Supplementary Note: Sequential substitutions in a nanobody directed at an acyl carrier protein

The target was an acyl carrier protein from a Gemmatimonadota bacterium, possibly one domain of a longer protein: MHTSRSEIIARVRDFLQENFLYMHTNFQLGDDDGLLDKGVIDSMGIVEVISFIEAEFGVQALEEEVSQQNFGSLSAIARFVAEKQSLVTA
The starting nanobody was: EVQLLESGGGLVQPGGSLRLSCAASGRISSDSIMAWFRQAPGKERELVSEIKGDDSTYYADSVKGRFTISRDNSKNTLYLQMNSLKPEDTAVYYCNALAFREDEFNLYWGQGTLVTVSS

Backbone model:
């Protein structure tokens, strides 16, 4: 594994804070919080997250993989990225 | 599931107009978010405009006042009226939908339609 789940979570959280939440200094986003439920991101936000993880972690997200299951929380994203990194480097 | 198909692209002179359409082959709920993105040669894909379930709209500064997004839920179709077109609007335009179902979502992309603004 090139990047641990906790490191992936940290990097994605920083990205979200910098790009979508920087105006909300008191906002706390838990690893398992629903990103859409909390109003953290919309369709533009999810597209930006996909672009970020593809560039940052060297993975590719297929259309059918972009769903609540894989992108609904920081933990889901980290699991998805870690699994994709295993396929790329293996 | 849902498939998105764009149409209406083509070659147009500066100052001209085009109307893009995006037909969805599956049902997209009225609370879903739909958007137009574009990607010019050698550049990153960018959001052009977005329309949410409450019909609130957003436009990139570069197209504000010239482009109008709309949707017709009865026809399951998204539109982008593009007026006062400029060479810098040249790009492949993509339809995008964040489709909601109960406690889930899926993101769909169209194949893209080319818009070329050139004299």
Structures and rankings alike were computed, each variant being judged by how favorably a structure prediction model rated its interface, and nothing was measured. Residues are numbered sequentially along each chain as shown.

1. The first variant carried F105W in CDR3 of the nanobody. In the starting design, Phe105 packed against the target's Leu36, Ser67, Gln68 and Phe71, and its backbone hydrogen-bonded with that of Gln68. The variant ranked better than the starting design and became the current lead. Trp105 kept all of these contacts and added Ile46 and Val66 of the target. The larger aromatic surface probably filled more of this mostly nonpolar site.

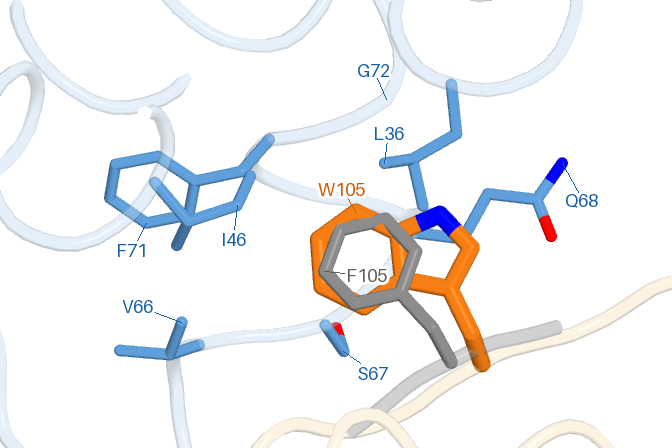
Close-up of F105W, with the old side chain in gray, the new one in orange and target residues, including Leu36, Ile46, Val66, Gln68 and Phe71, in blue. Only one of the repeated predictions is pictured each time, with dashes for its possible hydrogen bonds; the description keeps to bonds found in a majority of the models.

2. The next variant tested W105L at the same CDR3 position. Trp105 of the current lead lay against the target's Leu36, Ile46, Val66, Ser67, Gln68 and Phe71, with backbone hydrogen bonding to Gln68. The predicted affinity was far lower, and the current lead was retained. The model did not settle on a placement for the variant, so no new contacts could be read. Leucine is also hydrophobic, but it is smaller and not aromatic, and it probably could not cover the same surface.

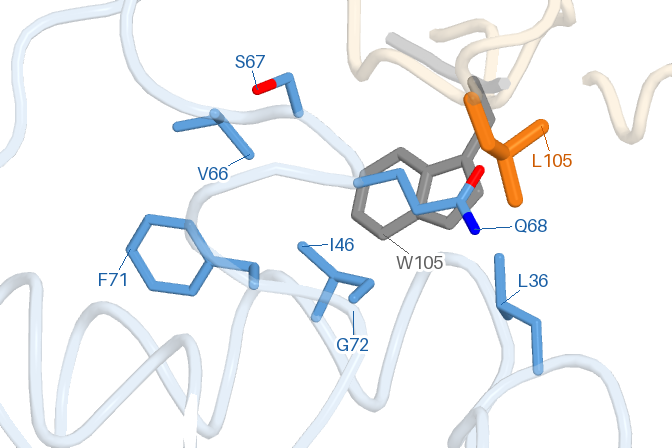
Close-up of W105L, with the variant laid onto the earlier design's pose near target residues Leu36, Ile46, Val66, Gln68 and Phe71.

3. E104P altered the CDR3 residue just before Trp105. Glu104 had made only slight contact with the target's Gln68. The variant was a poorer predicted binder than the current lead, which stayed in place. Its pose was too uncertain to assign contacts to Pro104. Proline restricts the backbone, and this may have disturbed the loop that presents Trp105.

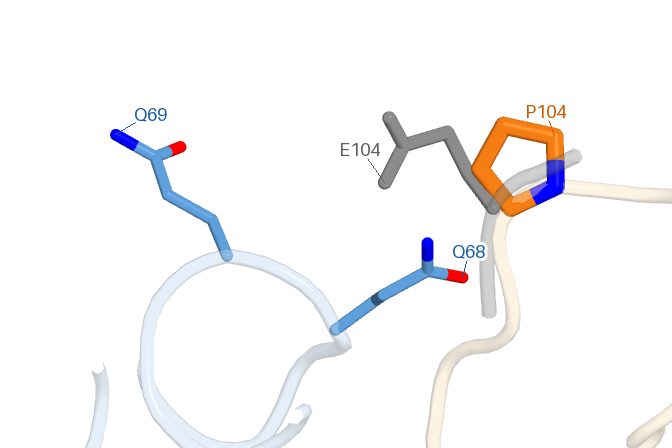
Close-up of E104P, with target residues Gln68 and Gln69.

4. Two CDR3 substitutions, L98R and W105Y, were made together. Leu98 had packed against the target's Leu36 and Ser43, while Trp105 covered the patch from Leu36 and Ile46 to Phe71 and hydrogen-bonded through its backbone to Gln68. The pair ranked far worse, and the current lead was unchanged. No reliable placement emerged for either new residue. A charged arginine probably suited the contact with Leu36 poorly, and tyrosine is smaller and more polar than tryptophan, but the two effects could not be separated.

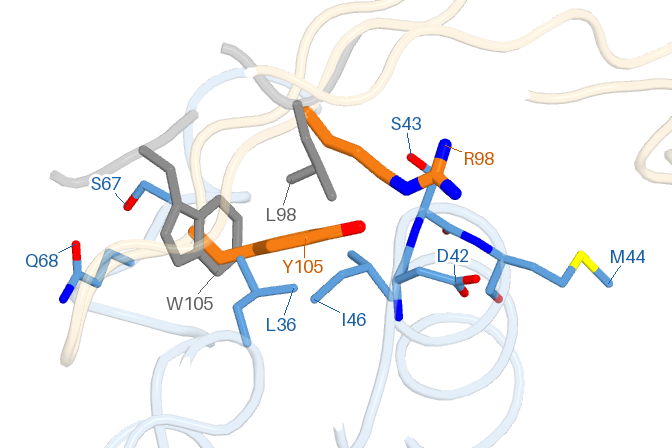
Close-up of L98R and W105Y, with the variant laid onto the earlier design's pose near target residues Leu36, Ser43, Ile46 and Gln68.

5. The following variant combined W105P with L107R, also in CDR3. Trp105 had its broad contact with the target's Leu36, Ile46, Val66, Ser67, Gln68 and Phe71; Leu107 packed on Val66 and shared a backbone hydrogen bond with it. Predicted affinity fell by a large margin, so neither substitution was kept. The model gave no dependable pose. One change removed the aromatic ring and the other put a positive charge where a nonpolar side chain had met Val66; both probably hurt, though their shares are unknown.

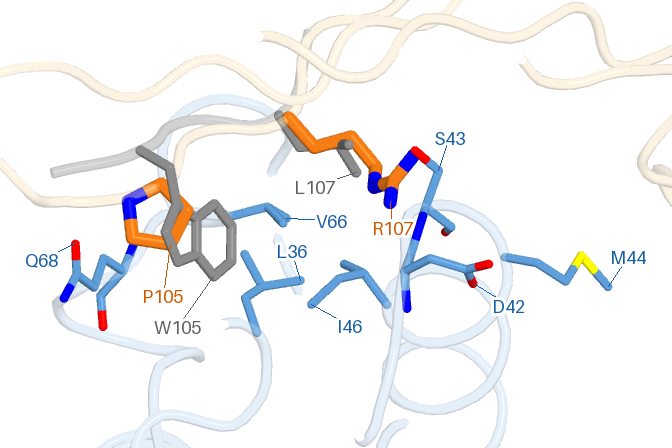
Close-up of W105P and L107R, with the variant laid onto the earlier design's pose near target residues Leu36, Ile46, Val66 and Gln68.

6. L98I exchanged one branched hydrophobic residue for another in CDR3. Leu98 had packed on the target's Leu36 and Ser43. This variant was a better predicted binder and replaced the current lead. Ile98 touched the same two target residues. Elsewhere in the nanobody, Phe37 gained contact with Ser43, Leu107 gained contact with Ile46, and the backbone of Glu104 gained a hydrogen bond to Gln68. Because the contacts of residue 98 itself did not change, the benefit may have come from a small resettling of the interface, but this is uncertain.

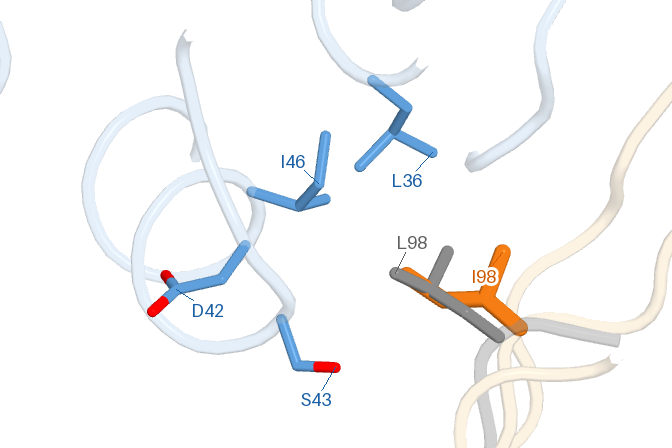
Close-up of L98I, with target residues Leu36, Asp42, Ser43 and Ile46.

7. N96K placed a lysine at the start of CDR3. Asn96 had made only light contact with the target's Ser43. The variant ranked far worse than the current lead, which was therefore kept. Lys96 had no trustworthy position from which contacts could be described. Lysine is longer than asparagine and positively charged, and was probably hard to accommodate at this spot.

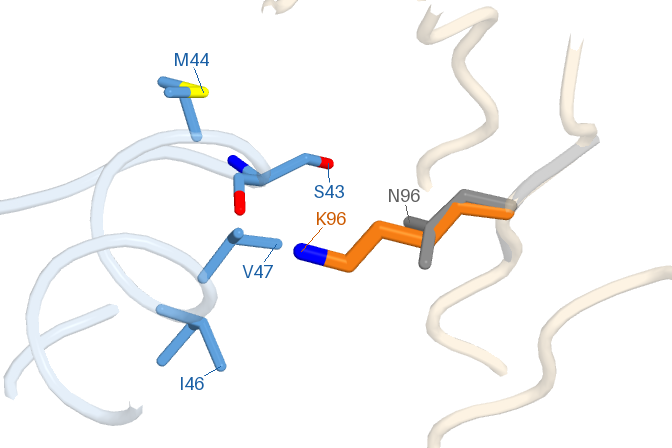
Close-up of N96K, with the variant laid onto the earlier design's pose near target residues Ser43, Met44, Ile46 and Val47.

8. E50H changed a CDR2 residue. Glu50 sat near the target's Asp42, a residue of like charge, but its side chain hydrogen-bonded to both the backbone and the side chain of Ser43. The substitution gave a poorer predicted binder and was not carried forward. His50 packed on Asp42, and the nanobody's Asn96 gained a hydrogen bond to Ser43. Easing the charge conflict apparently did not make up for losing glutamate's own hydrogen bonds to Ser43.

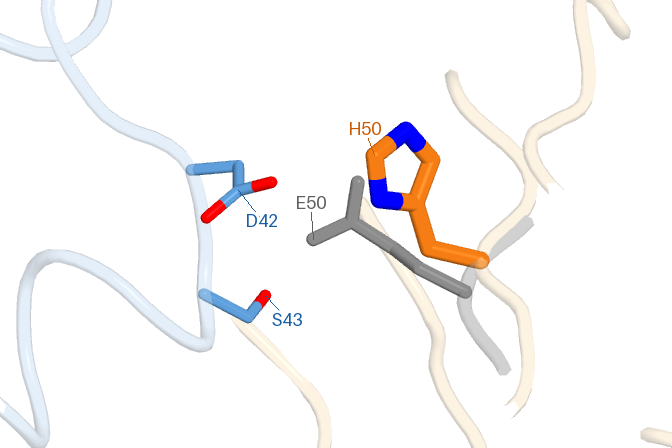
Close-up of E50H, with target residues Asp42 and Ser43.

9. W105L was then tested on the newer lead, which carried Ile98. Trp105 still packed on the target's Leu36, Ile46, Val66, Ser67, Gln68 and Phe71 and shared a backbone hydrogen bond with Gln68. Predicted affinity was far lower, and the current lead stood. As with the earlier W105L variant, the pose was left unresolved. The likely reason was also the same: leucine offers less surface than tryptophan and no aromatic ring.

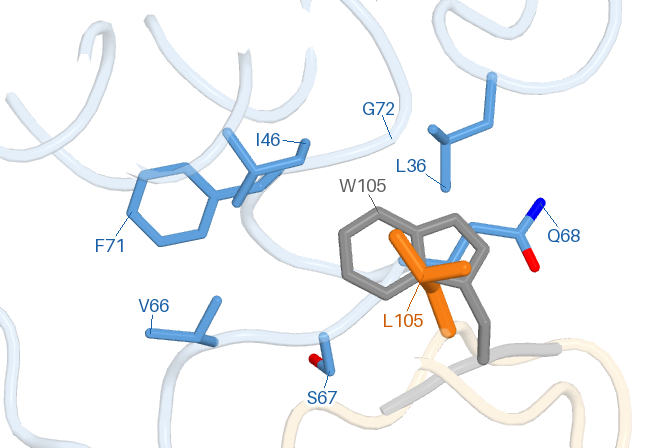
Close-up of W105L, with the variant laid onto the earlier design's pose near target residues Leu36, Ile46, Val66, Gln68 and Phe71.

10. K52F in CDR2 and L107M in CDR3 were introduced together. Lys52 had no lasting contact with the target in the current lead, although it had formed a salt bridge with Asp42 in the starting design. Leu107 packed on Ile46 and Val66 and shared a backbone hydrogen bond with Val66. The double variant ranked better and became the current lead. Phe52 packed on Asp42, while Met107 kept the contacts of Leu107 and added Ser43. The extra contact from two larger or longer nonpolar side chains may explain the gain, but the pair was not split, so neither substitution can claim it.

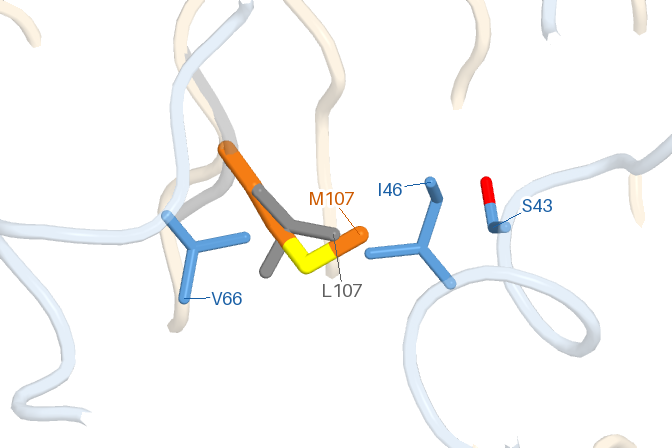
Close-up of L107M, with target residues Ser43, Ile46 and Val66.

11. R101Y replaced a charged CDR3 residue with an aromatic one. Arg101 had no steady contact with the target. Even so, the variant was a far poorer predicted binder, and the current lead was retained. Its placement was too uncertain to show what Tyr101 touched. The contacts do not explain the loss; Arg101 may have mattered to the loop itself.

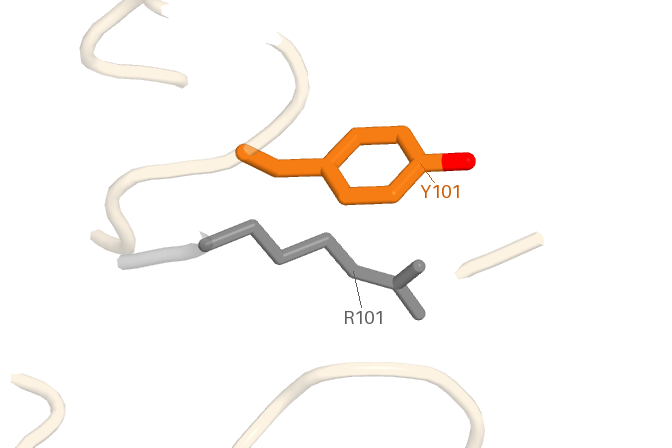
Close-up of R101Y, with the variant laid onto the earlier design's pose and no target residue close enough to be drawn.

12. Y58I in CDR2 was paired with N106S in CDR3. Tyr58 had no steady contact with the target, and Asn106 only grazed Val66 and Ser67. The variant ranked about level with the current lead, which was not replaced. Ile58 made slight contact with Asp42, and Ser106 kept the light contacts of Asn106. With so little changed at the interface, a near-neutral result was unsurprising.

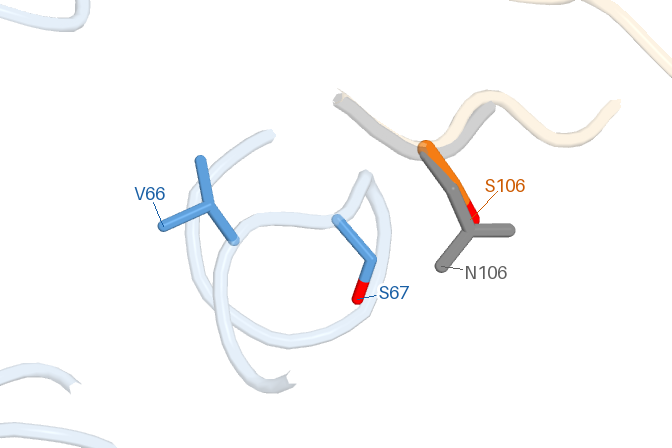
Close-up of N106S, with target residues Val66 and Ser67.

13. D103G removed an acidic side chain from CDR3. Asp103 had reached the target through its backbone, which hydrogen-bonded to Gln68. The variant ranked far worse, and the current lead remained. The nanobody adopted a different pose, in which Gly103 had no steady contact with the target. Glycine still has a backbone that can hydrogen-bond, so its greater flexibility may have cost the loop its shape.

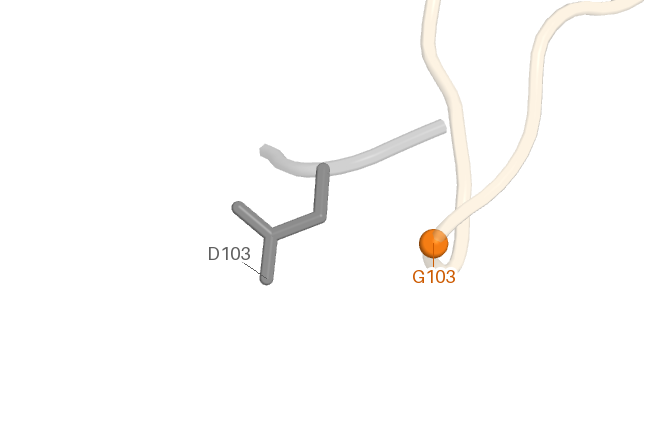
Close-up of D103G, with the old binder laid onto the new pose and no target residue close enough to be drawn.

14. A35Q in CDR1 was combined with W105L. Ala35 had touched the target's Ser43 only lightly, whereas Trp105 packed on Leu36, Ile46, Val66, Ser67, Gln68 and Phe71 and hydrogen-bonded through its backbone to Gln68. The pair had far lower predicted affinity and was not adopted. Neither new residue could be placed with confidence. W105L had given a similar loss on its own in earlier leads and may account for much of this one; the effect of A35Q remained unknown.

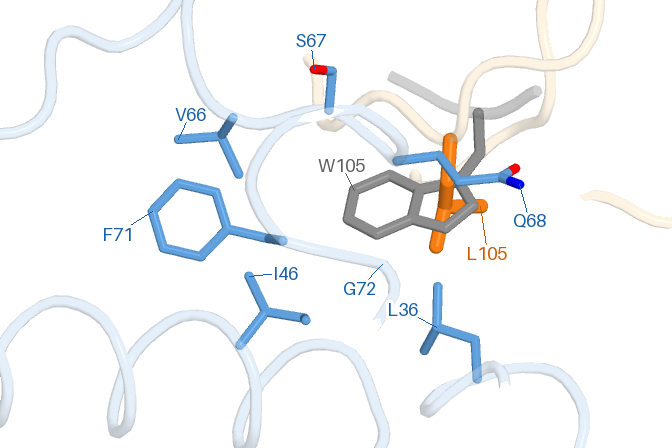
Close-up of W105L, with the variant laid onto the earlier design's pose near target residues Leu36, Ile46, Val66, Gln68 and Phe71.

15. N106S was next tested alone. Asn106 lightly touched the target's Val66 and Ser67. Its predicted affinity was essentially unchanged, and the current lead was kept. Ser106 made the same slight contacts. Both residues are small, polar and uncharged, which probably made them interchangeable here.

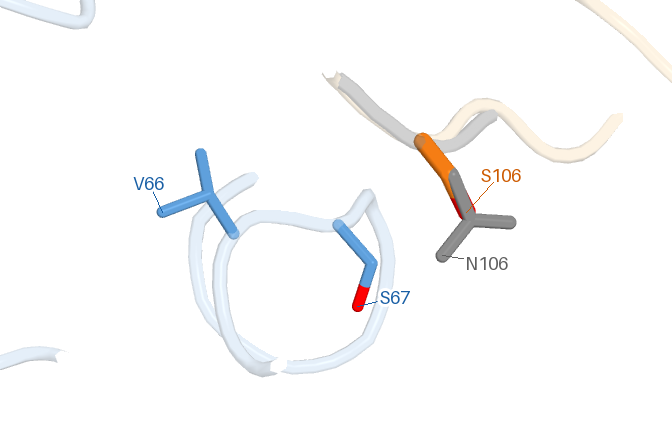
Close-up of N106S, with target residues Val66 and Ser67.

16. E50H was also tried on the lead carrying Phe52 and Met107. Glu50 now packed on the target's Asp42 despite the like charge, and its side chain hydrogen-bonded to the backbone and side chain of Ser43. The variant was a far poorer predicted binder, so Glu50 was retained. His50 still packed on Asp42 but formed no hydrogen bond to Ser43. That lost polar pairing was the likeliest cause.

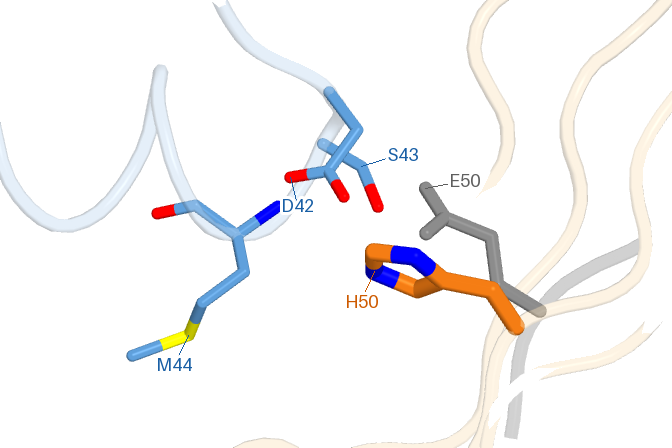
Close-up of E50H, with target residues Asp42, Ser43 and Met44.

17. N106D gave CDR3 a new negative charge. Asn106 had made its usual light contacts with the target's Val66 and Ser67. The variant ranked far worse than the current lead, which was left unchanged. The nanobody shifted, and Asp106 had no steady contact with the target. Asparagine and aspartate are similar in size, so the added charge was probably what this position did not tolerate.

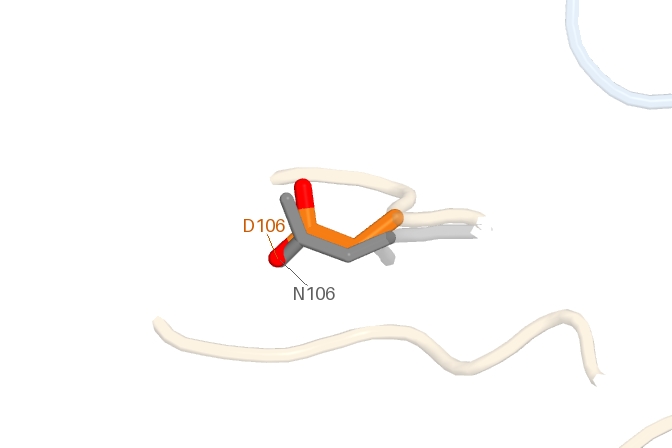
Close-up of N106D, with the old binder laid onto the new pose and no target residue close enough to be drawn.

The best design overall was the variant from paragraph 10, which carried K52F, L98I, F105W and L107M and was predicted to bind far better than the starting nanobody: EVQLLESGGGLVQPGGSLRLSCAASGRISSDSIMAWFRQAPGKERELVSEIFGDDSTYYADSVKGRFTISRDNSKNTLYLQMNSLKPEDTAVYYCNAIAFREDEWNMYWGQGTLVTVSS

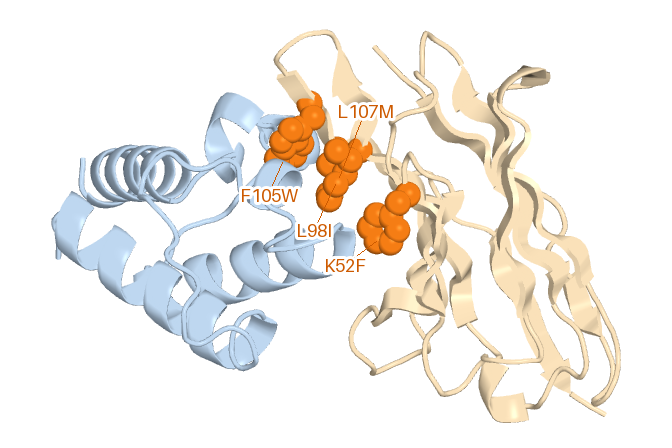
The whole final complex, with the target in pale blue, the binder in pale orange and the side chains that differ from the start shown as orange spheres.

For this target, the predictions favored a nanobody with a large aromatic residue at position 105. Tryptophan there covered Leu36, Ile46, Val66, Ser67, Gln68 and Phe71; phenylalanine ranked lower, and leucine failed each time it was tried. Tyrosine and proline were seen only alongside other substitutions. Around this anchor, position 98 favored a compact hydrophobic residue, isoleucine over leucine, against Leu36 and Ser43. Position 107 suited a nonpolar side chain facing Ile46 and Val66, though the advantage of methionine was never separated from that of Phe52. Framework residues Phe37, Leu47 and Trp109 added nonpolar contact around Met44 and Val47.

Polar contact was favored at Ser43, where Glu50 was worth keeping for its hydrogen bonds despite the nearby Asp42. Position 106 accepted asparagine or serine but not aspartate. The predictions also advised against lysine at position 96, proline at 104, glycine at 103 and tyrosine at 101, even though those residues touched the target lightly, through the backbone or not at all. A loop can depend on residues that contribute little direct contact.